Changing an antibody against HypA, side chain by side chain

A phenylalanine marks this site on HypA, a hydrogenase maturation factor from Actinomycetes. It sits on a strand beside an isoleucine-rich helix, forming an oily patch with charged residues around its edges. The binder here was an antibody Fv. All structures and outcomes below are computed predictions, and none comes from an assay.

Target: MHELSICGAIAGIVTERAGDRRVRTVYLQVGQLRQVVPDTLVYCWSLVTADTALDGSRIAVERIAARITCRTCAATREMGDVPSFLCTACAGTDIDVVAGEEFLITSLELAEA

Starting antibody: VH: QVQLVQSGAEVKKPGSSVKVSCKASGGYDLFAIISWVRQAPGQGLEWMGWILLFDGTTNYAQKFQGRVIITADESSNTAYMELNSLKSEDTAVYYCAKSNRPYRGGSGGRFDLDFAIWGQGTMVTVSS VL: DIVLTQTPLSLPVSLGDQASISCRSSQSLLDSNGNNYLHWYLQKPGQSPKLLIYKASRRFSGVPDRFSGSGSGTDFTLKISRVEAEDLGVYFCSQSFEEGTATFGAGTKLELK

Structure prediction before any mutation:
């Protein structure tokens, strides 16, 4: 998914949700496994919102670490910076992803009219 | 955890339409897929279609193509299922459901219709 | 459409019995990565369905270990090692092999003798 397209979708949703009120900040939770670069998302947001009702607003991205559970031995761990779908306790490959796939608009900071 | 809360029961006449709502709790999940599944009294489950909240893309089961419209309202985090030209055989409980994992997009991910979260169901009765 | 055939349609049991439910698919549900897109649900009387097993053998969060799924390709089995009163209800298999579509089996009612 291209970051510019994602920002376009977010802008549409935020505009509908805010109505006539001015948006200061859009709060996001973005999972590690979405492979979205926060700095690129921030840059694309400025492009999509320029000369719109959202001009001057920003996005704040909370990165959610990927977590996996081994179905063989039940060990749970964070995946680390380089994705690996291997259990470090038993070397098993039967893995469930239990966090890290989020893309949530969690809240908006609005200004008084 | 996300909860799905549906609108109340409805009694409809043949030939009319019904629109059932499904409100999701929590943050707006950009890549959520909301499906609609129905169950006639004493019968099995029948998948009707889904909507991807990201861009409003829908896919409908062939049986319902042309009669069902699935939509979403971004401002209220609510999905809707509208079924037109109602007949008595459309009497059923209508469920919304959310897949276990969100849609991953074009980065090589596959999405599945393994419904982990279900609404409470909405009884729609079609009678004269 | 992919057709799922469940057997038996009704399964009378005594509490403590082992129970076995079959789901047969009209075509293979196994992809090139070794995943079987077959899922199991329990619907208790007056309740919404609940996911028990996904991808043939993976227990969903909170599901007791007396439930197990097995099988591959076209033939799948759900087993309950010792039936408890809360296990009574209707069991459905479903498939999601063709991305973005789903079908359900007709159901198997697990009921007391």
């Amino acid at each position: 998914m291209h970051e510019l397209s994602i920002c376009g979708a977010i802008a549409g949703i935020v505009t509908e949700r805010a109505g006539d009120r001015r948006v200061r900040t859009v709060y996001l939770q973005v999972g590690q496994l979405r492979q979205v670069v926060p700095d690129t998302l921030v840059y694309c947001w400025s492009l999509v919102t320029a000369d719109t009702a959202l001009d001057g607003s920003r996005i704040a991205v909370e990165r959610i670490a990927a977590r996996i559970t081994c179905r063989t031995c039940a060990a749970t761990r964070e995946m680390g910076d380089v994705p690996s779908f291997l259990c470090t306790a038993c070397a098993g490959t039967d893995i469930d992803v239990v966090a890290g796939e989020e893309f949530l608009i969690t809240s908006l900071e609005l200004a008084e009219a | 955890q996300v909860q799905l809360v549906q609108s109340g029961a409805e009694v409809k006449k043949p030939g009319s339409s019904v629109k059932v709502s499904c409100k999701a709790s929590g943050g707006y999940d950009l890549f959520a897929i909301i499906s609609w599944v129905r169950q006639a009294p004493g019968q099995g489950l029948e998948w009707m279609g889904w909507i991807l909240l990201f861009d409003g893309t829908t896919n409908y089961a062939q049986k319902f193509q042309g009669r069902v419209i699935i939509t979403a309202d971004e401002s209220s985090n609510t999905a809707y299922m509208e079924l037109n030209s109602l007949k008595s055989e459309d009497t059923a409980v209508y469920y919304c459901a959310k897949s276990n994992r969100p849609y991953r997009g074009g980065s090589g991910g596959r999405f599945d219709l393994d419904f982990a979260i279900w609404g409470q169901g909405t009884m729609v009765t079609v009678s004269s | 459409d992919i057709v799922l055939t469940q057997t038996p349609l009704s399964l009378p049991v005594s509490l403590g019995d082992q129970a076995s439910i079959s789901c047969r698919s009209s075509q293979s549900l196994l992809d090139s990565n070794g995943n079987n897109y077959l899922h199991w649900y329990l619907q208790k009387p007056g309740q919404s369905p609940k996911l028990l097993i996904y991808k043939a053998s993976r227990r969903f969060s909170g599901v007791p270990d007396r439930f197990s799924g097995s099988g591959s390709g076209t033939d799948f089995t759900l087993k309950i090692s010792r039936v408890e009163a809360e296990d009574l209800g209707v069991y459905f298999c479903s498939q999601s092999f063709e991305e973005g579509t789903a079908t359900f089996g007709a159901g198997t009612k697990l009921e007391l003798k």

Heavy-chain residues carry the prefix H:, light-chain residues carry L:, and unprefixed residues belong to the target. Numbering is sequential along each chain and follows no antibody scheme.

In the starting model, CDR-H1 lay along the strand from Phe103 to Ile105, while CDR-H2 and part of the heavy framework met the helix from Ile6 to Arg17. CDR-H3 reached Arg34 and Glu101, and the light chain met Arg71, Asp94 and Asp96. Each variant was built on the baseline, the best design so far, and compared with it.

1. The first variant changed H:Tyr28 to Ile in CDR-H1. The tyrosine had rested against Ile13, with its backbone hydrogen-bonded to that of Ile105. The modelled interaction got stronger, and this became the baseline. Isoleucine kept the backbone bond and leaned on Arg17 instead of Ile13. Its branched side chain favors extended backbones, which may suit a residue paired with a target strand.

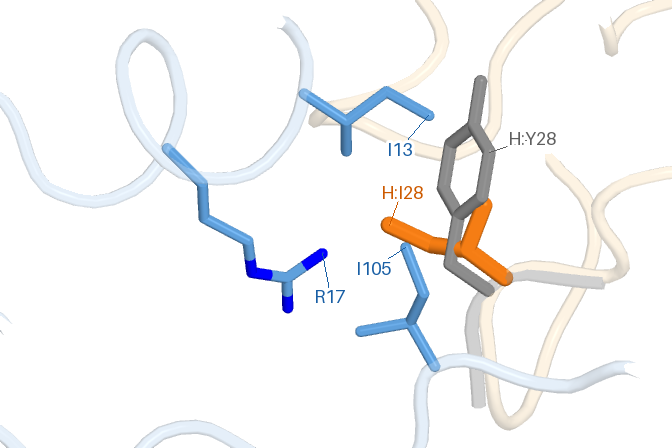
H:Tyr28 to Ile near Ile13, Arg17 and Ile105, with the old side chain gray, the new one orange and target residues blue. Only one of the repeated predictions is pictured each time, with dashes for its possible hydrogen bonds; only those that persist from model to model count as bonds in the text.

2. In CDR-H3, H:Arg101 was changed to Lys. The arginine had lain against Val97 and formed a salt bridge with the target's Glu101. The predicted interaction was essentially unchanged, so the baseline kept arginine. Lysine preserved the bridge and hydrogen-bonded to the Val97 backbone, while H:Ile28 lost touch with Arg17. Either long, positive side chain seemed able to serve the glutamate.

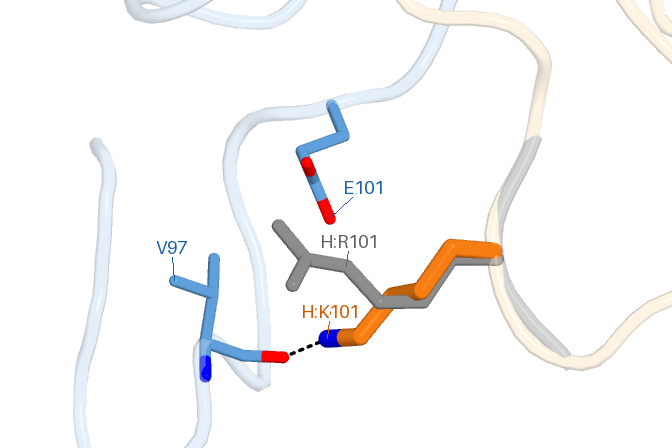
H:Arg101 to Lys, shown with Val97 and Glu101.

3. Next came H:Phe31 to Met, replacing a CDR-H1 ring that nestled against Ile6, Arg34 and Phe103. The result was a large predicted loss. The model could not place this variant reliably, so there were no new contacts to read. Methionine is hydrophobic too, but its flexible chain probably could not substitute for a broad, flat ring.

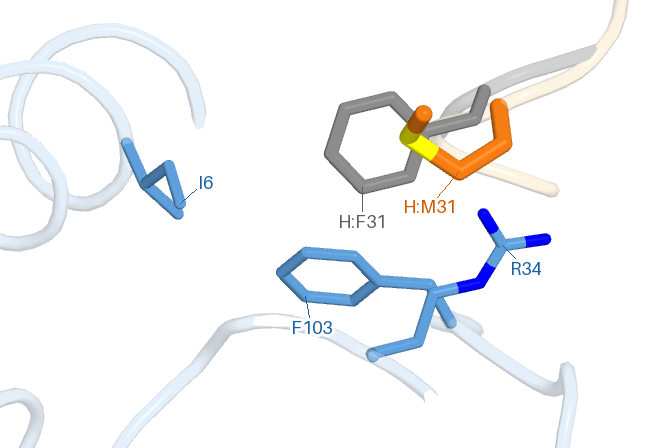
H:Phe31 to Met among Ile6, Arg34 and Phe103.

4. Changing H:Phe31 to Asn put a small polar group in the same spot between Ile6, Arg34 and Phe103. The modelled interaction got much weaker. Asparagine formed hydrogen bonds to Arg34 and the Glu101 backbone, but the ring's packing was gone. So were the contact of H:Asp29 with Leu104, the H:Arg101 salt bridge and the H:Tyr103 backbone bond to Arg34. The ring may have been steadying its neighbors as well.

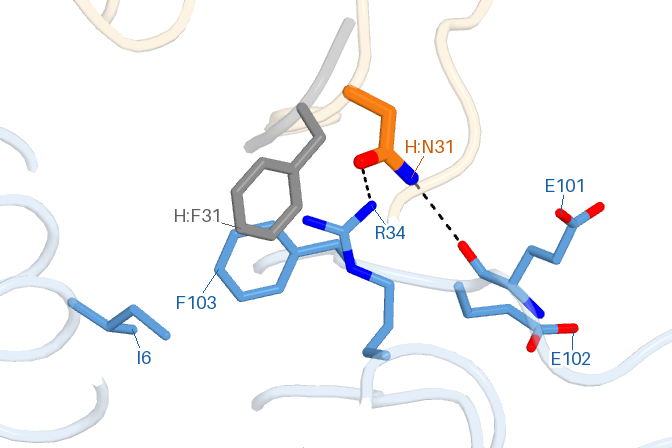
H:Phe31 to Asn, with Ile6, Arg34, Glu101 and Phe103 nearby.

5. H:Asp29, which sat against Leu104 in the middle of the CDR-H1 stretch, was changed to Arg. A large predicted loss followed, and no trustworthy complex emerged. The change both reversed the charge and added length, and either could have disturbed a loop running so close to the target strand.

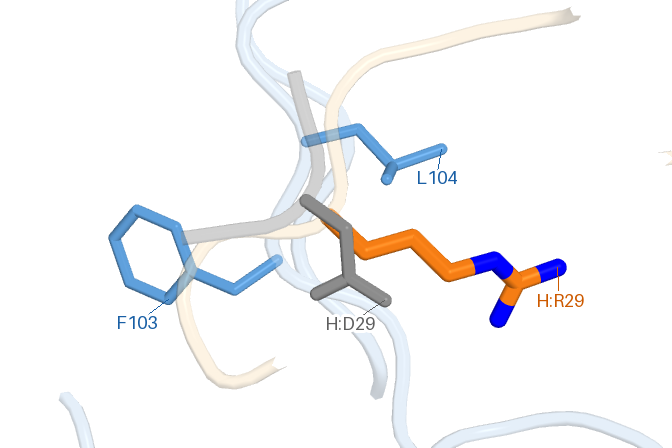
H:Asp29 to Arg beside Phe103 and Leu104, overlaid on the baseline pose.

6. One position along, H:Leu30 was changed to Asn. The leucine had tucked against Ile10 and Phe103 while pairing backbone to backbone with Phe103. The modelled interaction weakened sharply, leaving the antibody's placement uncertain. Asparagine branches much as leucine does, but its amide needs hydrogen-bond partners that these oily side chains cannot offer, a plausible cause of the loss.

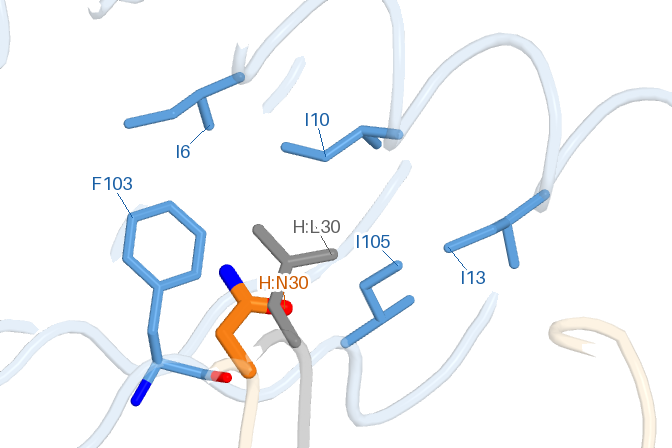
H:Leu30 to Asn near Ile10, Ile13 and Phe103, overlaid on the baseline pose.

7. This variant combined H:Phe31 to Leu with H:Ser107 to Asn. The phenylalanine had contacted Ile6, Arg34 and Phe103, whereas the CDR-H3 serine only grazed Gln35. Together the changes brought a large predicted loss, with no dependable binding geometry. Removal of the ring was the likelier cause, though this variant alone could not separate the two.

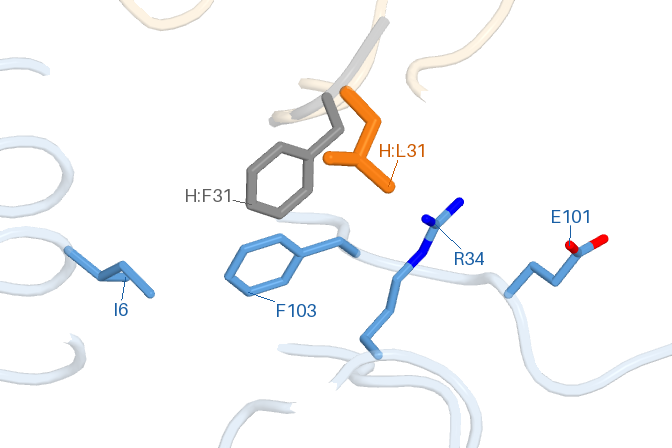
H:Phe31 to Leu, shown with Ile6, Arg34, Glu101 and Phe103.

8. Another pairing took H:Asp29 to Leu and H:Phe54 to Met. The aspartate had touched Leu104, and the CDR-H2 ring had covered Ile6 and Ala9 on the helix. The modelled interaction became far weaker, and the docking was too uncertain to interpret. Leucine might look a natural partner for Leu104, but any benefit was hidden, and the loss could have come from either change or both.

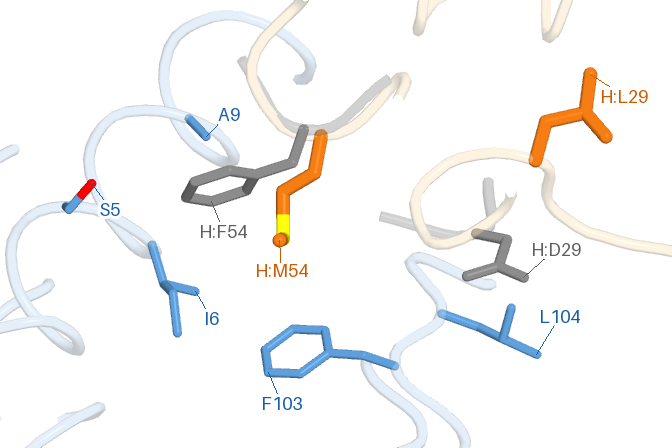
H:Phe54 to Met and H:Asp29 to Leu near Ile6, Ala9 and Leu104, overlaid on the baseline pose.

9. Changing H:Asp29 to Glu kept the negative charge next to Leu104 and lengthened the side chain by one carbon. The predicted loss was large. Glutamate still lay against Leu104, and H:Ile28 even picked up a contact with Ile13, so the contacts did not explain the result. With arginine also faring poorly, aspartate's short reach may have mattered, perhaps in shaping the loop.

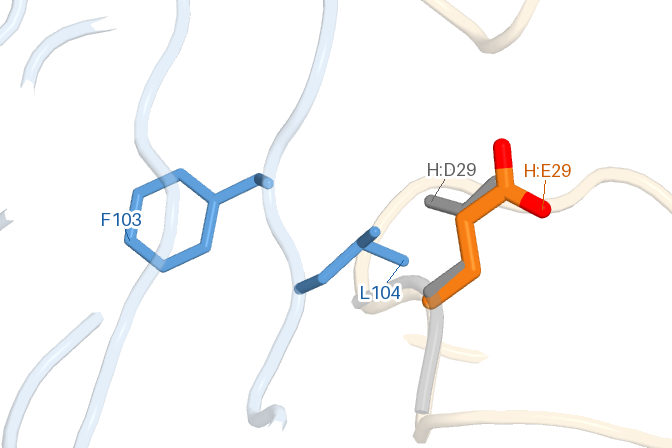
H:Asp29 to Glu alongside Phe103 and Leu104.

10. Both chains were altered here, by H:Arg101 to His and L:Arg59 to Glu. The heavy-chain arginine had engaged Val97 and Glu101, while the one in CDR-L2 had just brushed Arg71. The modelled interaction got much weaker. Histidine held no steady contact, and the new glutamate still only skimmed Arg71. Next door, L:Arg58 lost its salt bridge to Asp94, though also its close approach to the like-charged Arg71. Shorter and usually neutral, histidine is a poor match for Glu101, but the two changes could not be judged separately.

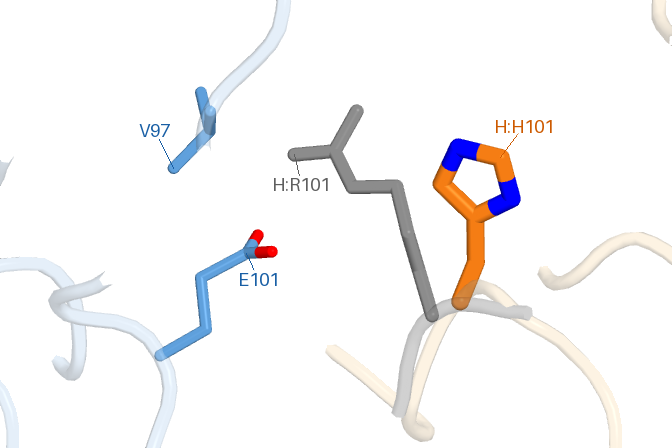
H:Arg101 to His, shown with Val97 and Glu101.

11. H:Leu30 was then changed to Lys, at its seat against Ile10 and Phe103. This produced a large predicted loss and no credible arrangement of the complex. Lysine has a greasy stem, but its charged tip would presumably be costly to bury between helix and strand.

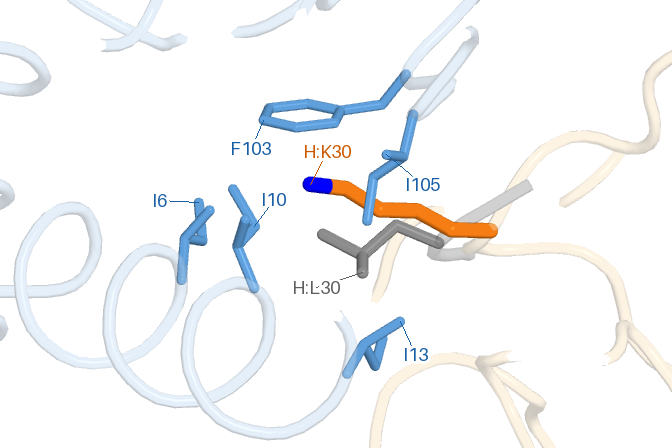
H:Leu30 to Lys near Ile10, Ile13 and Phe103, overlaid on the baseline pose.

12. With H:Leu30 to Arg, a bulkier side chain took over the leucine's place beside Ile10 and Phe103. The modelled interaction was far weaker, and the antibody found no convincing position. As with asparagine and lysine, a water-loving group probably sat badly in this hydrophobic space, and size may have added to the problem.

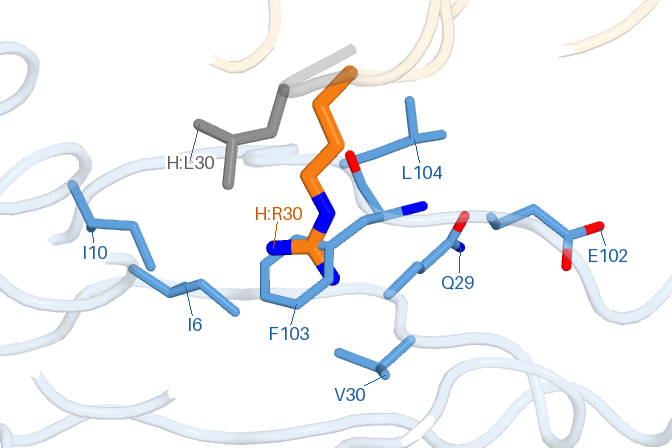
H:Leu30 to Arg near Ile6, Ile10 and Phe103, overlaid on the baseline pose.

13. H:Phe31 to Leu was now made on its own, removing the ring that met Ile6, Arg34 and Phe103. The predicted loss was large, with no reliable model of the complex. This change was therefore enough to account for the loss in variant 7. Together with methionine, it suggested that hydrophobicity alone could not replace the ring's size and shape.

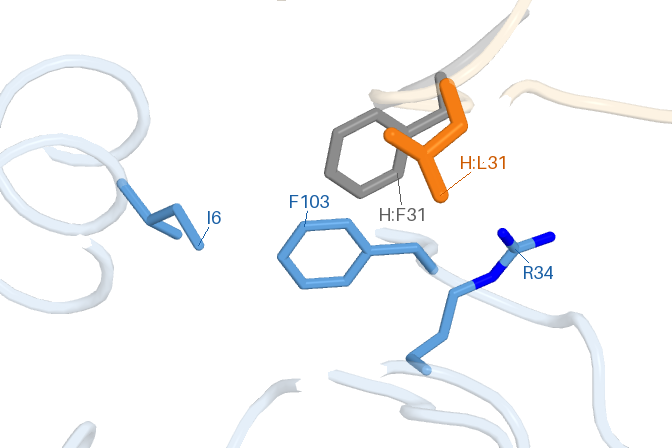
H:Phe31 to Leu as a single change, with Ile6, Arg34 and Phe103.

14. The same contact with Ile6, Arg34 and Phe103 was altered by H:Phe31 to Pro. The modelled interaction weakened greatly, and the binding mode was unresolved. Proline lacks the aromatic face, like the other replacements here, and it may also have strained the backbone next to H:Leu30.

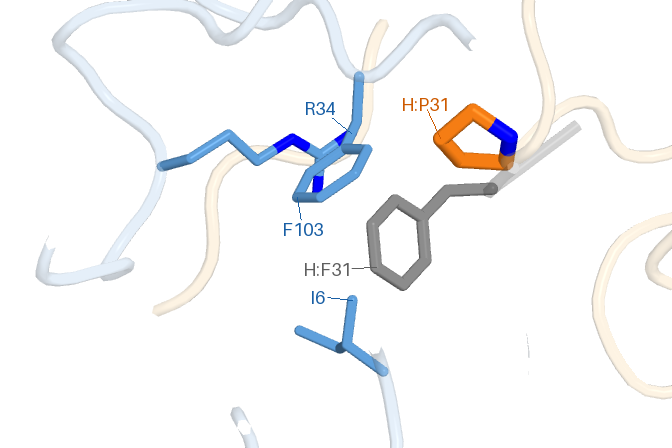
H:Phe31 to Pro near Ile6, Arg34 and Phe103, overlaid on the baseline pose.

15. Changing H:Leu30 to Ile offered Ile10 and Phe103 an isomer of the side chain they had been touching. The outcome was a large predicted loss, without a placement firm enough to inspect. Polarity could not explain this one. Isoleucine branches closer to the backbone, so the position apparently required leucine's shape as well as its oiliness.

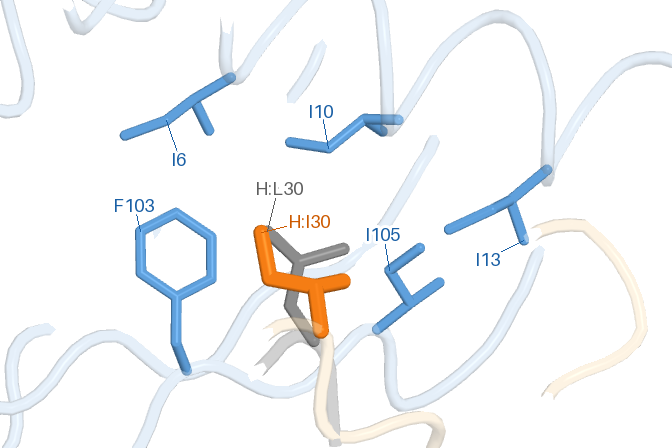
H:Leu30 to Ile among Ile6, Ile10, Ile13, Phe103 and Ile105.

16. This variant joined H:Gly27 to Pro with H:Ser107 to Asp. The CDR-H1 glycine had made only glancing contact with Leu104, Ile105 and Thr106, as had the serine with Gln35. The pair gave a predicted gain and became the baseline. Proline settled against Leu104 and Thr106, H:Ile28 gained packing on Ile105, and the aspartate had no lasting target contact. Proline may have added surface and stiffened the loop, but neither change was tested alone.

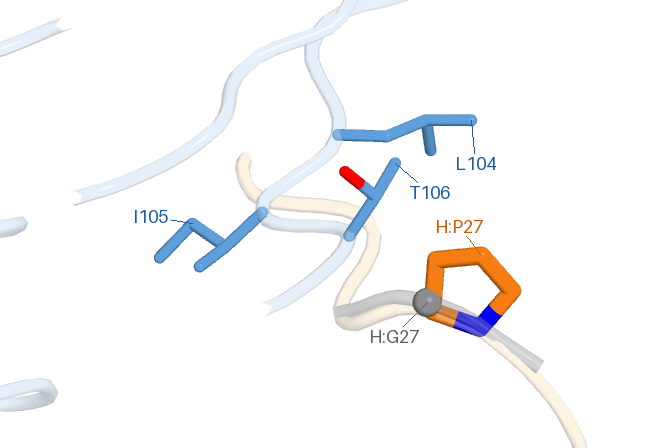
H:Gly27 to Pro beside Leu104, Ile105 and Thr106.

17. In CDR-H3, H:Asn100 was changed to Arg, at a position with no steady target contact. The modelled interaction got stronger, and the change was kept. Arginine made no steady contact either, so direct interactions did not explain the gain. An effect on loop shape or longer-range electrostatics was possible.

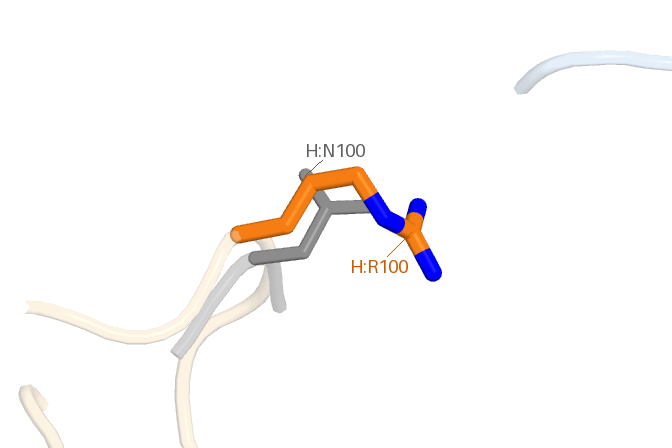
H:Asn100 to Arg, with no target residue close enough to draw.

That last variant was the best overall, carrying H:Pro27, H:Ile28, H:Arg100 and H:Asp107. Its modelled interaction was far stronger than the starting antibody's, and its interface was predicted with confidence.

Final antibody: VH: QVQLVQSGAEVKKPGSSVKVSCKASGPIDLFAIISWVRQAPGQGLEWMGWILLFDGTTNYAQKFQGRVIITADESSNTAYMELNSLKSEDTAVYYCAKSRRPYRGGDGGRFDLDFAIWGQGTMVTVSS VL: DIVLTQTPLSLPVSLGDQASISCRSSQSLLDSNGNNYLHWYLQKPGQSPKLLIYKASRRFSGVPDRFSGSGSGTDFTLKISRVEAEDLGVYFCSQSFEEGTATFGAGTKLELK

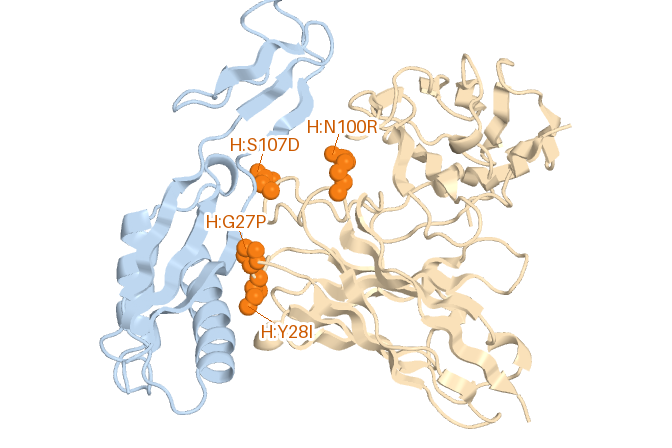
The final complex, with the target pale blue, the antibody pale orange and side chains that differ from the start as orange spheres.

The predictions favor a binder that pairs its backbone with Phe103 and Ile105 and fills the oily patch alongside with closely fitted side chains. That means leucine at H:30 against Phe103, phenylalanine at H:31 against Ile6, Arg34 and Phe103, and a short aspartate at H:29 by Leu104. The best model also has isoleucine at H:28 on Ile105 and proline at H:27 on Leu104 and Thr106.

Around that core, the predictions favor a long positive side chain, arginine or lysine, at H:101 facing Glu101, and arginine over asparagine at H:100. H:Phe54 on Ile6 and Ala9, H:Ser75 at Arg17, H:Tyr103 at Arg34, L:Tyr54 at Asp96 and L:Ser57 at Arg71 persisted from start to finish, although none was tested alone.

The changes to avoid are polar or charged groups at H:30, loss of the ring at H:31 and longer side chains at H:29. At these positions, even conservative swaps brought large predicted losses.